The binder covers a largely greasy surface on its target, a DUF192 domain-containing protein from unclassified Candidatus Micrarchaeota. There, a helix lies beside loops rich in aromatic side chains. The binder is a nanobody of 120 residues. Nothing here was measured: the structures and the binding outcomes are all computed predictions.

The target sequence: MVQVRKKANKRVLWPYCATASTHFRKMKGIMFKKAFEPLLFDFDEEGTRRNAIHSFFCPQFDAVFLDSSKKIVDVIPQIKPWNPFIVPAKPARYLIETPAGDAKRVRVKIGMQLEWK

The starting nanobody: QVKLQQSGGGLVQPGGSLRLSCAASESIFGFNFRGWYRQAPGNQRELVATILSGGIIAYADSVKGRFTISRDNAKNTVYLQMNNLEPGDTAVYYCNLVILNPKGTPYNYWGQGTQVTVSS

Predicted starting complex, target first:
Amino acid sequence: MVQVRKKANKRVLWPYCATASTHFRKMKGIMFKKAFEPLLFDFDEEGTRRNAIHSFFCPQFDAVFLDSSKKIVDVIPQIKPWNPFIVPAKPARYLIETPAGDAKRVRVKIGMQLEWK
Amino acid sequence: QVKLQQSGGGLVQPGGSLRLSCAASESIFGFNFRGWYRQAPGNQRELVATILSGGIIAYADSVKGRFTISRDNAKNTVYLQMNNLEPGDTAVYYCNLVILNPKGTPYNYWGQGTQVTVSS
């Protein structure tokens, strides 16, 4: 679990964010869950299509993609289940999956710099 | 590169049955999803049925009890048995394969599509 904050002013966006630390956790993500804590992924390499995600068996969620410097480069809200291939609009290294509506609630914007520890 | 070859489809009267097939050009291993989507003119492509590599299945509500997805791993083929067809089932049906890679690019493959027409 990590805390995710806006770097500029230290505003806490997500006080409890789970991390995907195993190959299985990275592939499964939020599948089969009705409720979940925000989940942080590290793709290891920056990219677009190489870091595509899916929504099979997932609850509806928001996807927040960040580049290697932890700057938000794409926000895809309200992703419905059964989408086989969801590609970030800009090269991304990190992804935060949140319950649907959470990205708007915490006011994330493209270009916002995040940090976590 | 995996190729998906569809067969089946065609014209059928309401209440009839059809069976769609989707053969992959090679064996599919690892964490994957195989399934069927459909698209009627003027509509978005929608899920019909999907099967996870571990065997868990999901169906769209509109087809539950009438359609059955199955697979034959020896033939690298998934099937969609469509019973009690209705005019609202008229669409182009596409098979889909998604392969997840823990350290690499996920793959997303589509079949060529096959027309299913249900008319009186």

Residues are numbered sequentially along each chain, with no antibody numbering scheme. Every change is in the binder, and the residues it touches are the target's. Each step made a pair of changes to the running best, initially the starting design, so neither can be given the credit or blame alone.

The first step combined p.Phe33Thr in CDR1 with p.Leu100Val in CDR3. Phe33 had rested against the target's Met31, His54, Phe56 and Phe57, and Leu100 against Met27 and His54. The predicted call: far worse. No reliable pose emerged, perhaps because both smaller side chains left hydrophobic space unfilled.

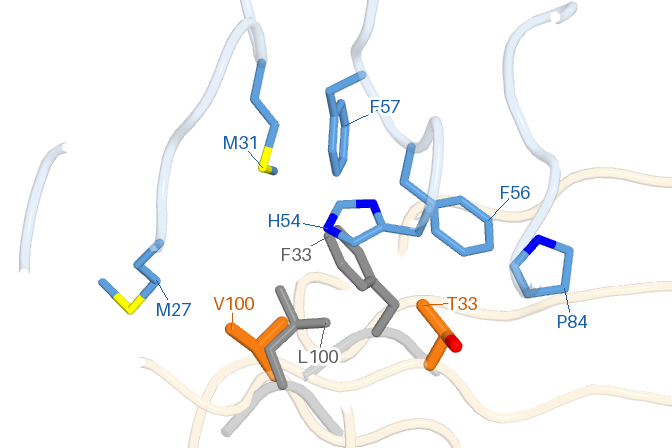
p.Phe33Thr and p.Leu100Val near the target's Met27, Met31, His54, Phe56 and Phe57, with old side chains gray, new ones orange and target residues blue. Each close-up shows one of several predicted models, with close polar atoms joined by dashes; the discussion ignores those that don't recur across predictions.

Next came p.Lys103Tyr and p.Asn108Ala in CDR3, where Lys103 had touched the target's His23 and Asn108 its Phe85. With these changes, the binder was predicted to hold the target far less firmly. It could not be placed with confidence, leaving no contacts to explain why.

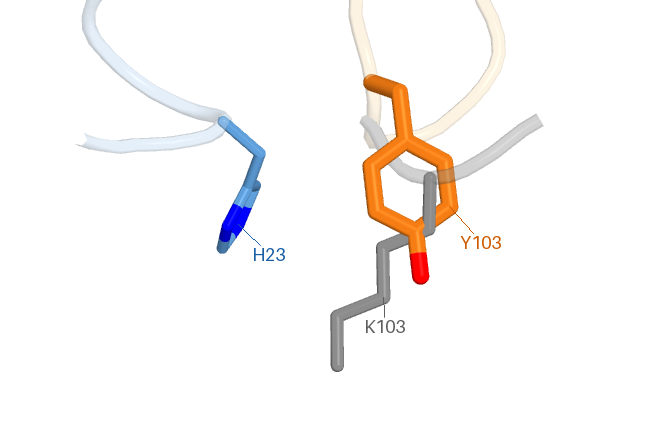
p.Lys103Tyr beside the target's His23.

In CDR1, p.Phe31Tyr altered a ring lying on the target's Met27 and Met31, while p.Phe33Leu removed the ring by Met31, His54, Phe56 and Phe57. The modelled variant looked like a far worse binder than the running best. Its pose was uncertain too. Leucine is hydrophobic, but may be a poor stand-in for a flat ring among aromatic neighbours.

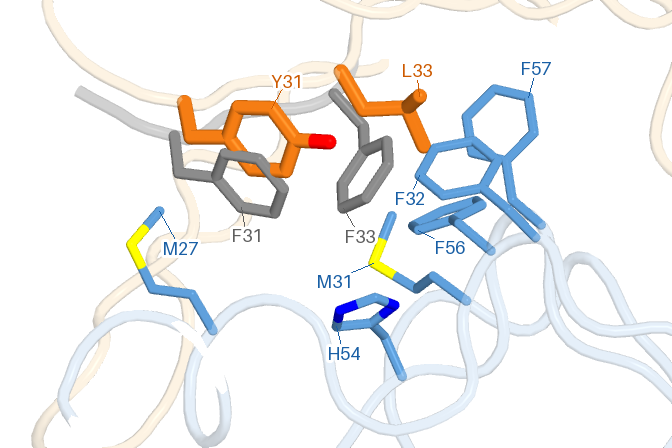
p.Phe31Tyr and p.Phe33Leu near the target's Met27, Met31, His54, Phe56 and Phe57.

Step four introduced p.Gly104Trp and p.Tyr107Trp at CDR3 positions that had only grazed the target's Arg50 and Phe85, respectively. Predicted affinity declined from the running best. Trp104 reached His23 and Met27, while Trp107 found no lasting partner. Other contacts appeared, but the binder's Pro102 left Met27, so the added bulk may have rearranged the loop at a cost.

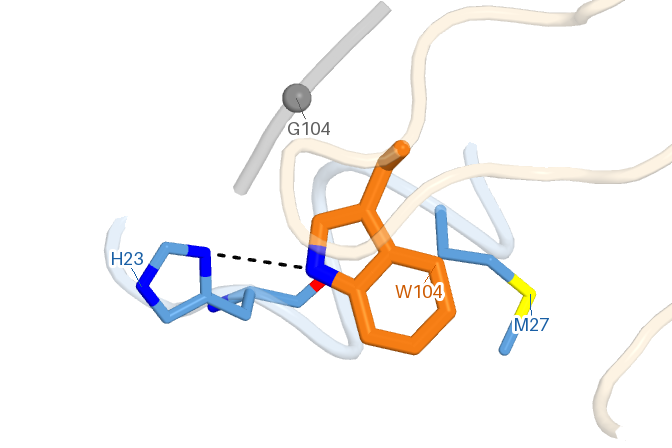
p.Gly104Trp by the target's His23 and Met27, with the old binder laid onto the new pose.

Then came p.Ile57Leu in CDR2 and p.Pro106Val in CDR3. Ile57 had brushed the target's Phe57, and Pro106 had sat on Ala52 and Phe85. After these changes, the predicted affinity was far higher, and the variant became the running best. Leu57 remained peripheral, while Val106 added Ile53 to proline's partners, although the binder's Pro102 and Thr105 slipped off Met27 and Arg50. Valine's compact branch may fit this spot well, and unlike proline it has a backbone NH to offer.

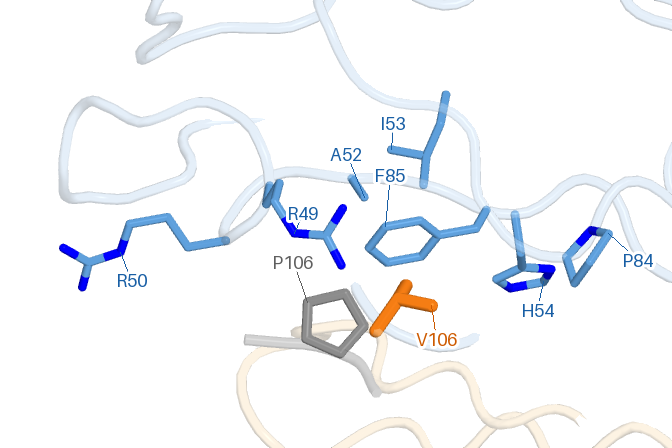
p.Pro106Val among the target's Ala52, Ile53, His54 and Phe85.

The next step paired p.Leu57Phe, at that peripheral position, with p.Pro102Ile, where the CDR3 proline had made a backbone hydrogen bond to the target's His23. Carrying both, the binder was impaired in predicted binding relative to the running best. The new ring gained nothing, Ile102 only skimmed His23 and Met27, and the binder's Thr50 and Leu52 lost the target's Phe57 and Phe32. Proline's rigidity may have helped shape the loop.

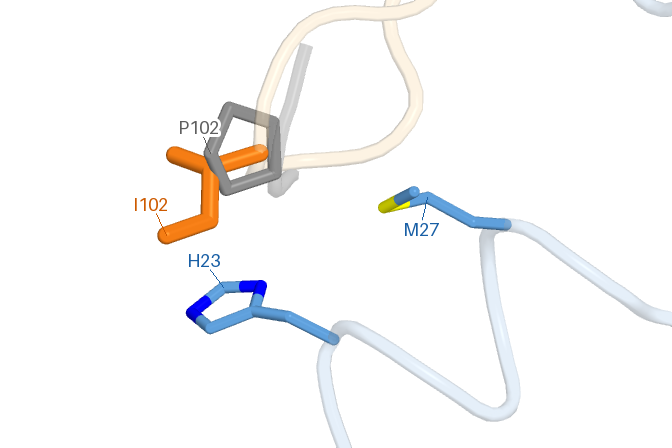
p.Pro102Ile near the target's His23 and Met27.

In CDR3, p.Val98Ala trimmed a side chain lying on the target's Phe56 and Pro84, and p.Val106Pro undid the valine on Ala52, Ile53 and Phe85. The computed call: far worse. No trustworthy pose was found, plausibly because both positions gave up hydrophobic packing.

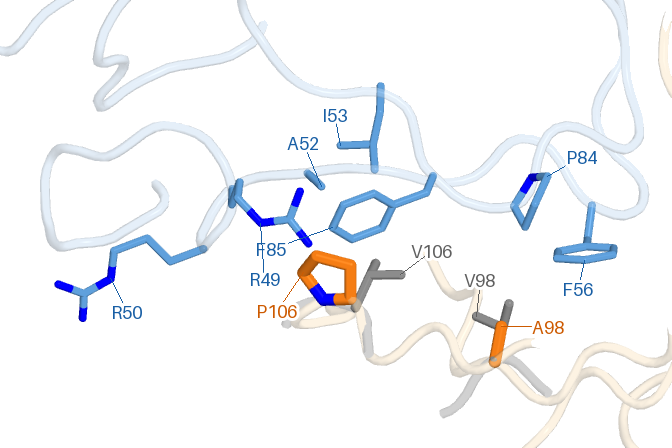
p.Val98Ala and p.Val106Pro near the target's Ala52, Ile53, Phe56, Pro84 and Phe85, with the variant laid onto the earlier design's pose.

Step eight tried p.Pro102Ser and p.Val106Trp, replacing the proline bonded to the target's His23 and the valine on Ala52, Ile53 and Phe85. With these, the binder was expected to hold the target less firmly. Ser102 hardly met His23. Trp106 traded valine's partners for His54, which the binder's Leu100 lost, suggesting that the large ring did not fit valine's place.

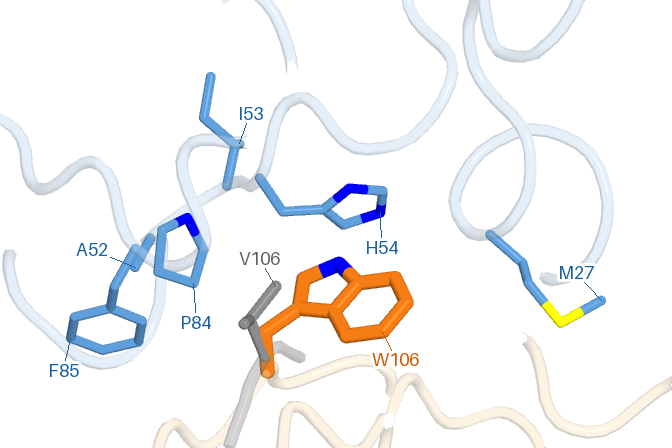
p.Val106Trp near the target's Ala52, Ile53, His54 and Phe85.

Next, p.Leu57Ser changed the residue brushing the target's Phe57, and p.Leu100Asp put a charge where leucine had met Met27 and His54. In the prediction, this variant looked like a worse binder than the running best. Ser57 stayed marginal. Asp100 hydrogen-bonded to His54 but lost Met27, and the new bond may not have repaid the cost of shedding water and hydrophobic contact.

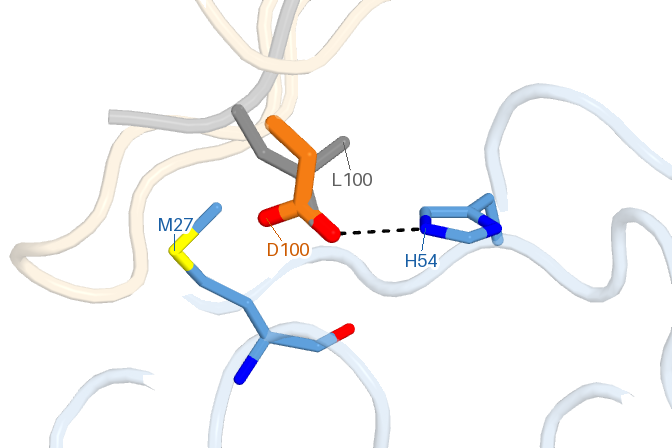
p.Leu100Asp beside the target's Met27 and His54.

Step ten joined p.Ala58Tyr in CDR2 with p.Tyr107Val in CDR3. Ala58 had touched the target's Phe57 and Trp82, while Tyr107 had no stable partner. Predicted affinity improved over the running best, and both changes were carried forward. Tyr58 kept alanine's partners, probably covering more of their rings, and Val107 remained off the target. Elsewhere, the binder's Tyr37 gained Phe56 and its Thr105 gained Phe43 and a hydrogen bond to Arg50's backbone, though its Phe31 left Met31.

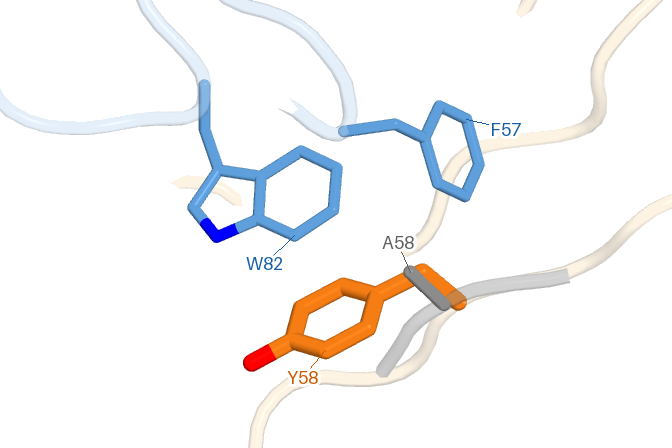
p.Ala58Tyr against the target's Phe57 and Trp82.

Then p.Leu100Val shortened the side chain bridging the target's Met27 and His54, and p.Pro102Lys replaced the proline resting on His23. After these changes, the computed affinity was lower. Lys102 kept His23 and made a backbone hydrogen bond to it, but Val100 reached only Met27, and the binder's Thr50 lost Trp82. Valine was probably too short to span the gap.

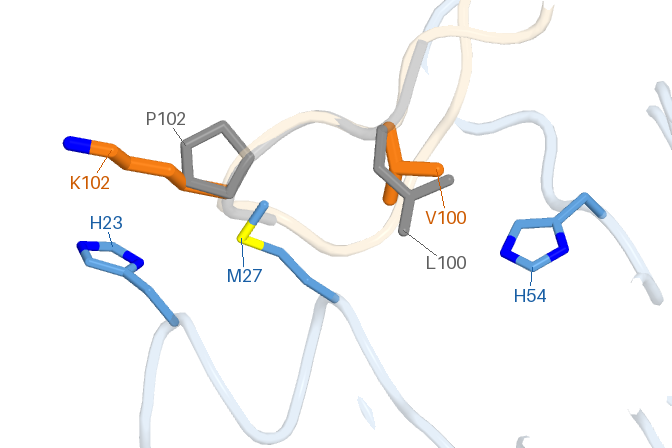
p.Leu100Val and p.Pro102Lys near the target's His23, Met27 and His54.

The following step made p.Leu52Ile in CDR2 and p.Gly104Asn in CDR3. Leu52 had lightly touched the target's Met31, Phe32 and Phe57, and Gly104 its Lys26, Met27 and Ile53. Carrying these, the binder was greatly impaired in modelled binding. Ile52 settled on Phe57 and Asn104 on Lys26 and Phe41, but the binder's Thr105 lost its bond to Arg50. As with tryptophan earlier, a side chain at 104 may have disturbed a turn suited to glycine.

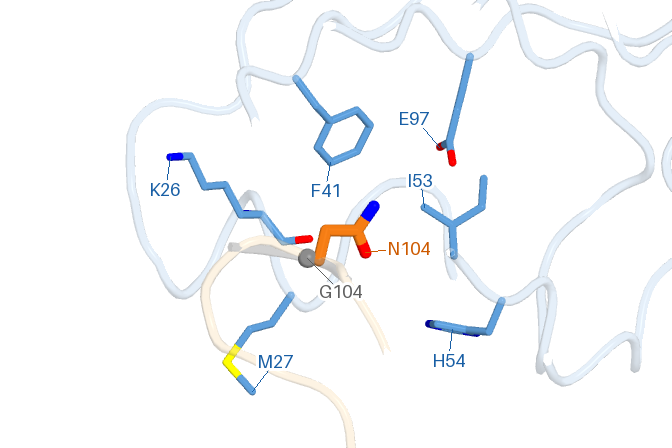
p.Gly104Asn near the target's Lys26, Met27, Phe41 and Ile53.

Step thirteen brought p.Phe31Ser, removing the ring on the target's Met27, and p.Ile56Thr, where CDR2 had lain against Phe32 and Phe57. The predicted call: far worse. Ser31 scarcely reached Met27, and Thr56 kept only Phe57. Small polar groups probably covered these greasy residues poorly.

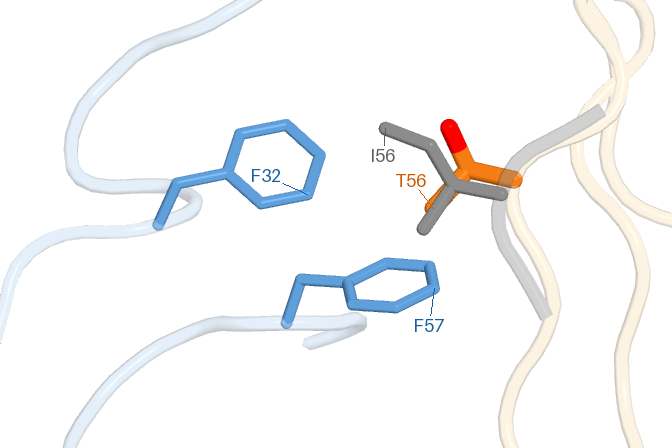
p.Ile56Thr beside the target's Phe32 and Phe57.

Next were p.Thr105Ser and p.Val106Leu. Thr105 had touched the target's Phe43 and Asn51 and bonded to Arg50's backbone. Val106 had contacted Ala52, Ile53, His54 and Phe85, with a backbone-to-backbone hydrogen bond to Ala52. With these changes, the binder was predicted to hold the target much less firmly, and no dependable pose emerged. Both removed branching next to the backbone, which favors an extended chain and may have supported those bonds.

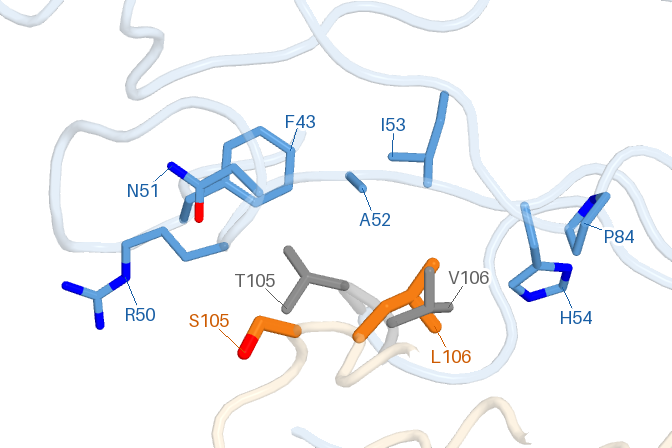
p.Thr105Ser and p.Val106Leu near the target's Phe43, Arg50, Asn51, Ala52 and Ile53.

Then p.Tyr58Phe took the hydroxyl off the ring on the target's Phe57 and Trp82, while p.Thr105Trp enlarged the residue by Phe43, Arg50 and Asn51. The modelled variant looked like a far worse binder than the running best. Both rings retained those neighbours, but the hydrogen bond to Arg50 disappeared, a possible source of the loss.

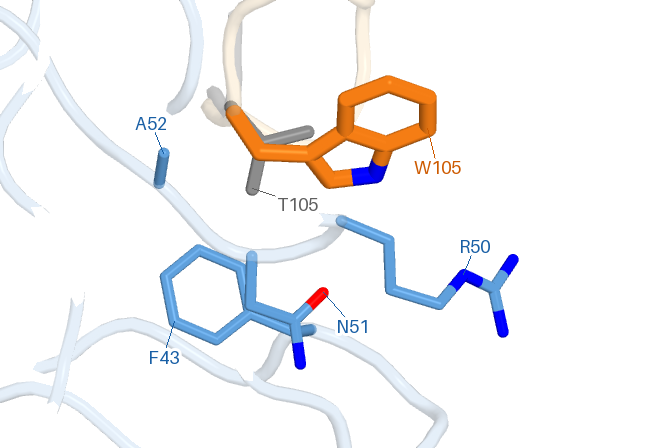
p.Thr105Trp among the target's Phe43, Arg50 and Asn51.

Step sixteen combined p.Thr50Asn, where CDR2 had met the target's Phe56, Phe57 and Trp82, with p.Thr105Tyr, again replacing the threonine bonded to Arg50. Predicted affinity fell far below the running best. Asn50 kept only Phe56, its amide perhaps too polar for the aromatic cluster. Tyr105 lay on Arg50 and Asn51, without the hydrogen bond or the Phe43 contact.

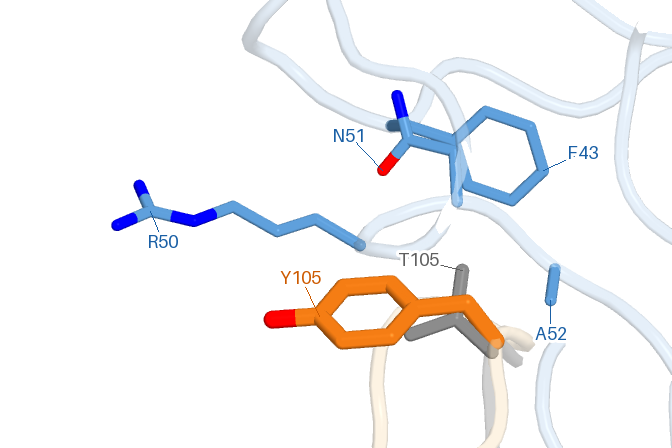
p.Thr105Tyr near the target's Phe43, Arg50 and Asn51.

In CDR3, p.Asn96Met replaced a residue just brushing the target's Phe56 and Pro84, and p.Leu100Ser replaced the bridge between Met27 and His54. After these, the expected affinity was far lower. Met96 settled against Phe56, but Ser100 lost His54 and hardly reached Met27. The gap left by leucine may have outweighed the new packing.

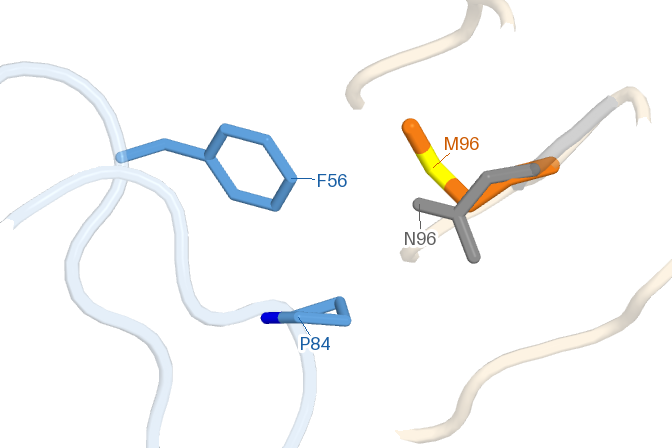
p.Asn96Met by the target's Phe56 and Pro84.

The next step added a hydroxyl with p.Phe33Tyr, amid the target's Met31, His54, Phe56 and Phe57, and removed one with p.Tyr58Phe, on Phe57 and Trp82. Carrying both, the binder was severely impaired in predicted binding. Both rings kept their partners, so the contacts did not explain the result. Burying a hydroxyl at 33 could be costly, as could losing the one at 58.

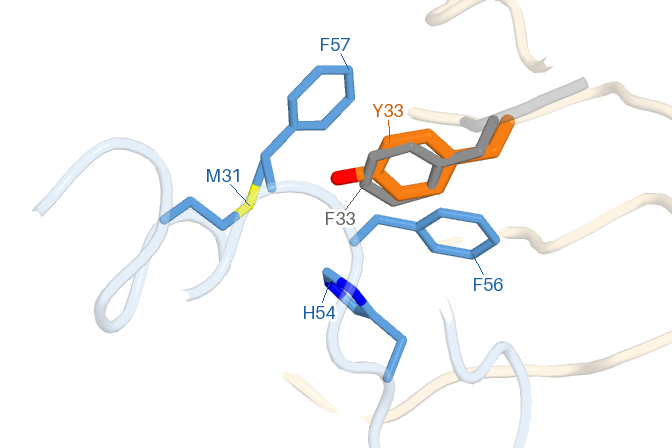
p.Phe33Tyr among the target's Met31, His54, Phe56 and Phe57.

Step nineteen paired p.Tyr58Arg, on the target's Phe57 and Trp82, with p.Leu100Ala, between Met27 and His54. The computed call: far worse. Arg58 stayed against both rings, but Ala100 lost His54 and only grazed Met27. Small gains elsewhere apparently could not make up for the missing leucine, the missing tyrosine, or both.

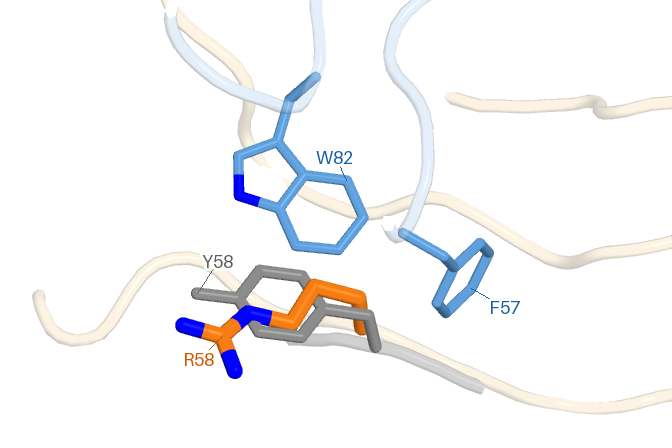
p.Tyr58Arg against the target's Phe57 and Trp82.

The best design overall came from step ten, carrying p.Ile57Leu, p.Ala58Tyr, p.Pro106Val and p.Tyr107Val. It was predicted to bind far better than the start, with a confidently modelled interface.

Its sequence: QVKLQQSGGGLVQPGGSLRLSCAASESIFGFNFRGWYRQAPGNQRELVATILSGGILYYADSVKGRFTISRDNAKNTVYLQMNNLEPGDTAVYYCNLVILNPKGTVVNYWGQGTQVTVSS

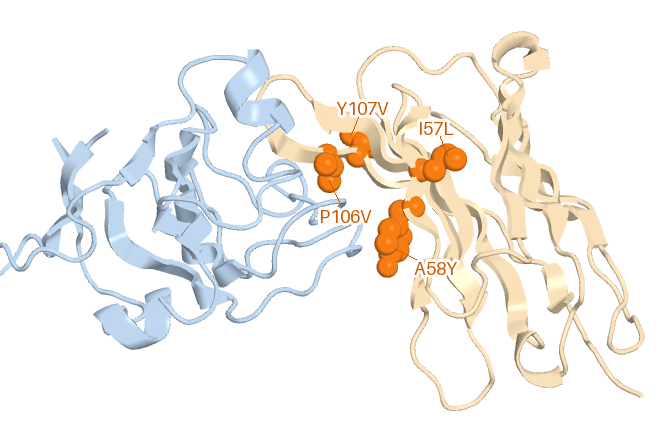
The whole final complex, with the target pale blue, the binder pale orange and side chains that differ from the start as orange spheres.

For this target, the predictions favor close hydrophobic cover of its Phe56, Phe57 and Trp82. The binder supplied that with phenylalanine at 33, tyrosine at 58, and compact Thr50, Ile56 and Val98, helped by framework Leu47 and by Tyr37, which bonded to Trp82's backbone. On the helix side, they favor the binder's Phe31 on Met27 and a full leucine at 100 reaching both Met27 and His54. In CDR3, they favor proline at 102, glycine at 104, and small branched Thr105 and Val106, hydrogen-bonded to the backbone of the target's Arg50 and Ala52.

Binder positions 57 and 107 made little contact. With the caution that every change was tested in a pair, the predictions argue against shrinking the hydrophobic anchors or making them polar, and against adding bulk at 104 to 106, even when it brings new contacts.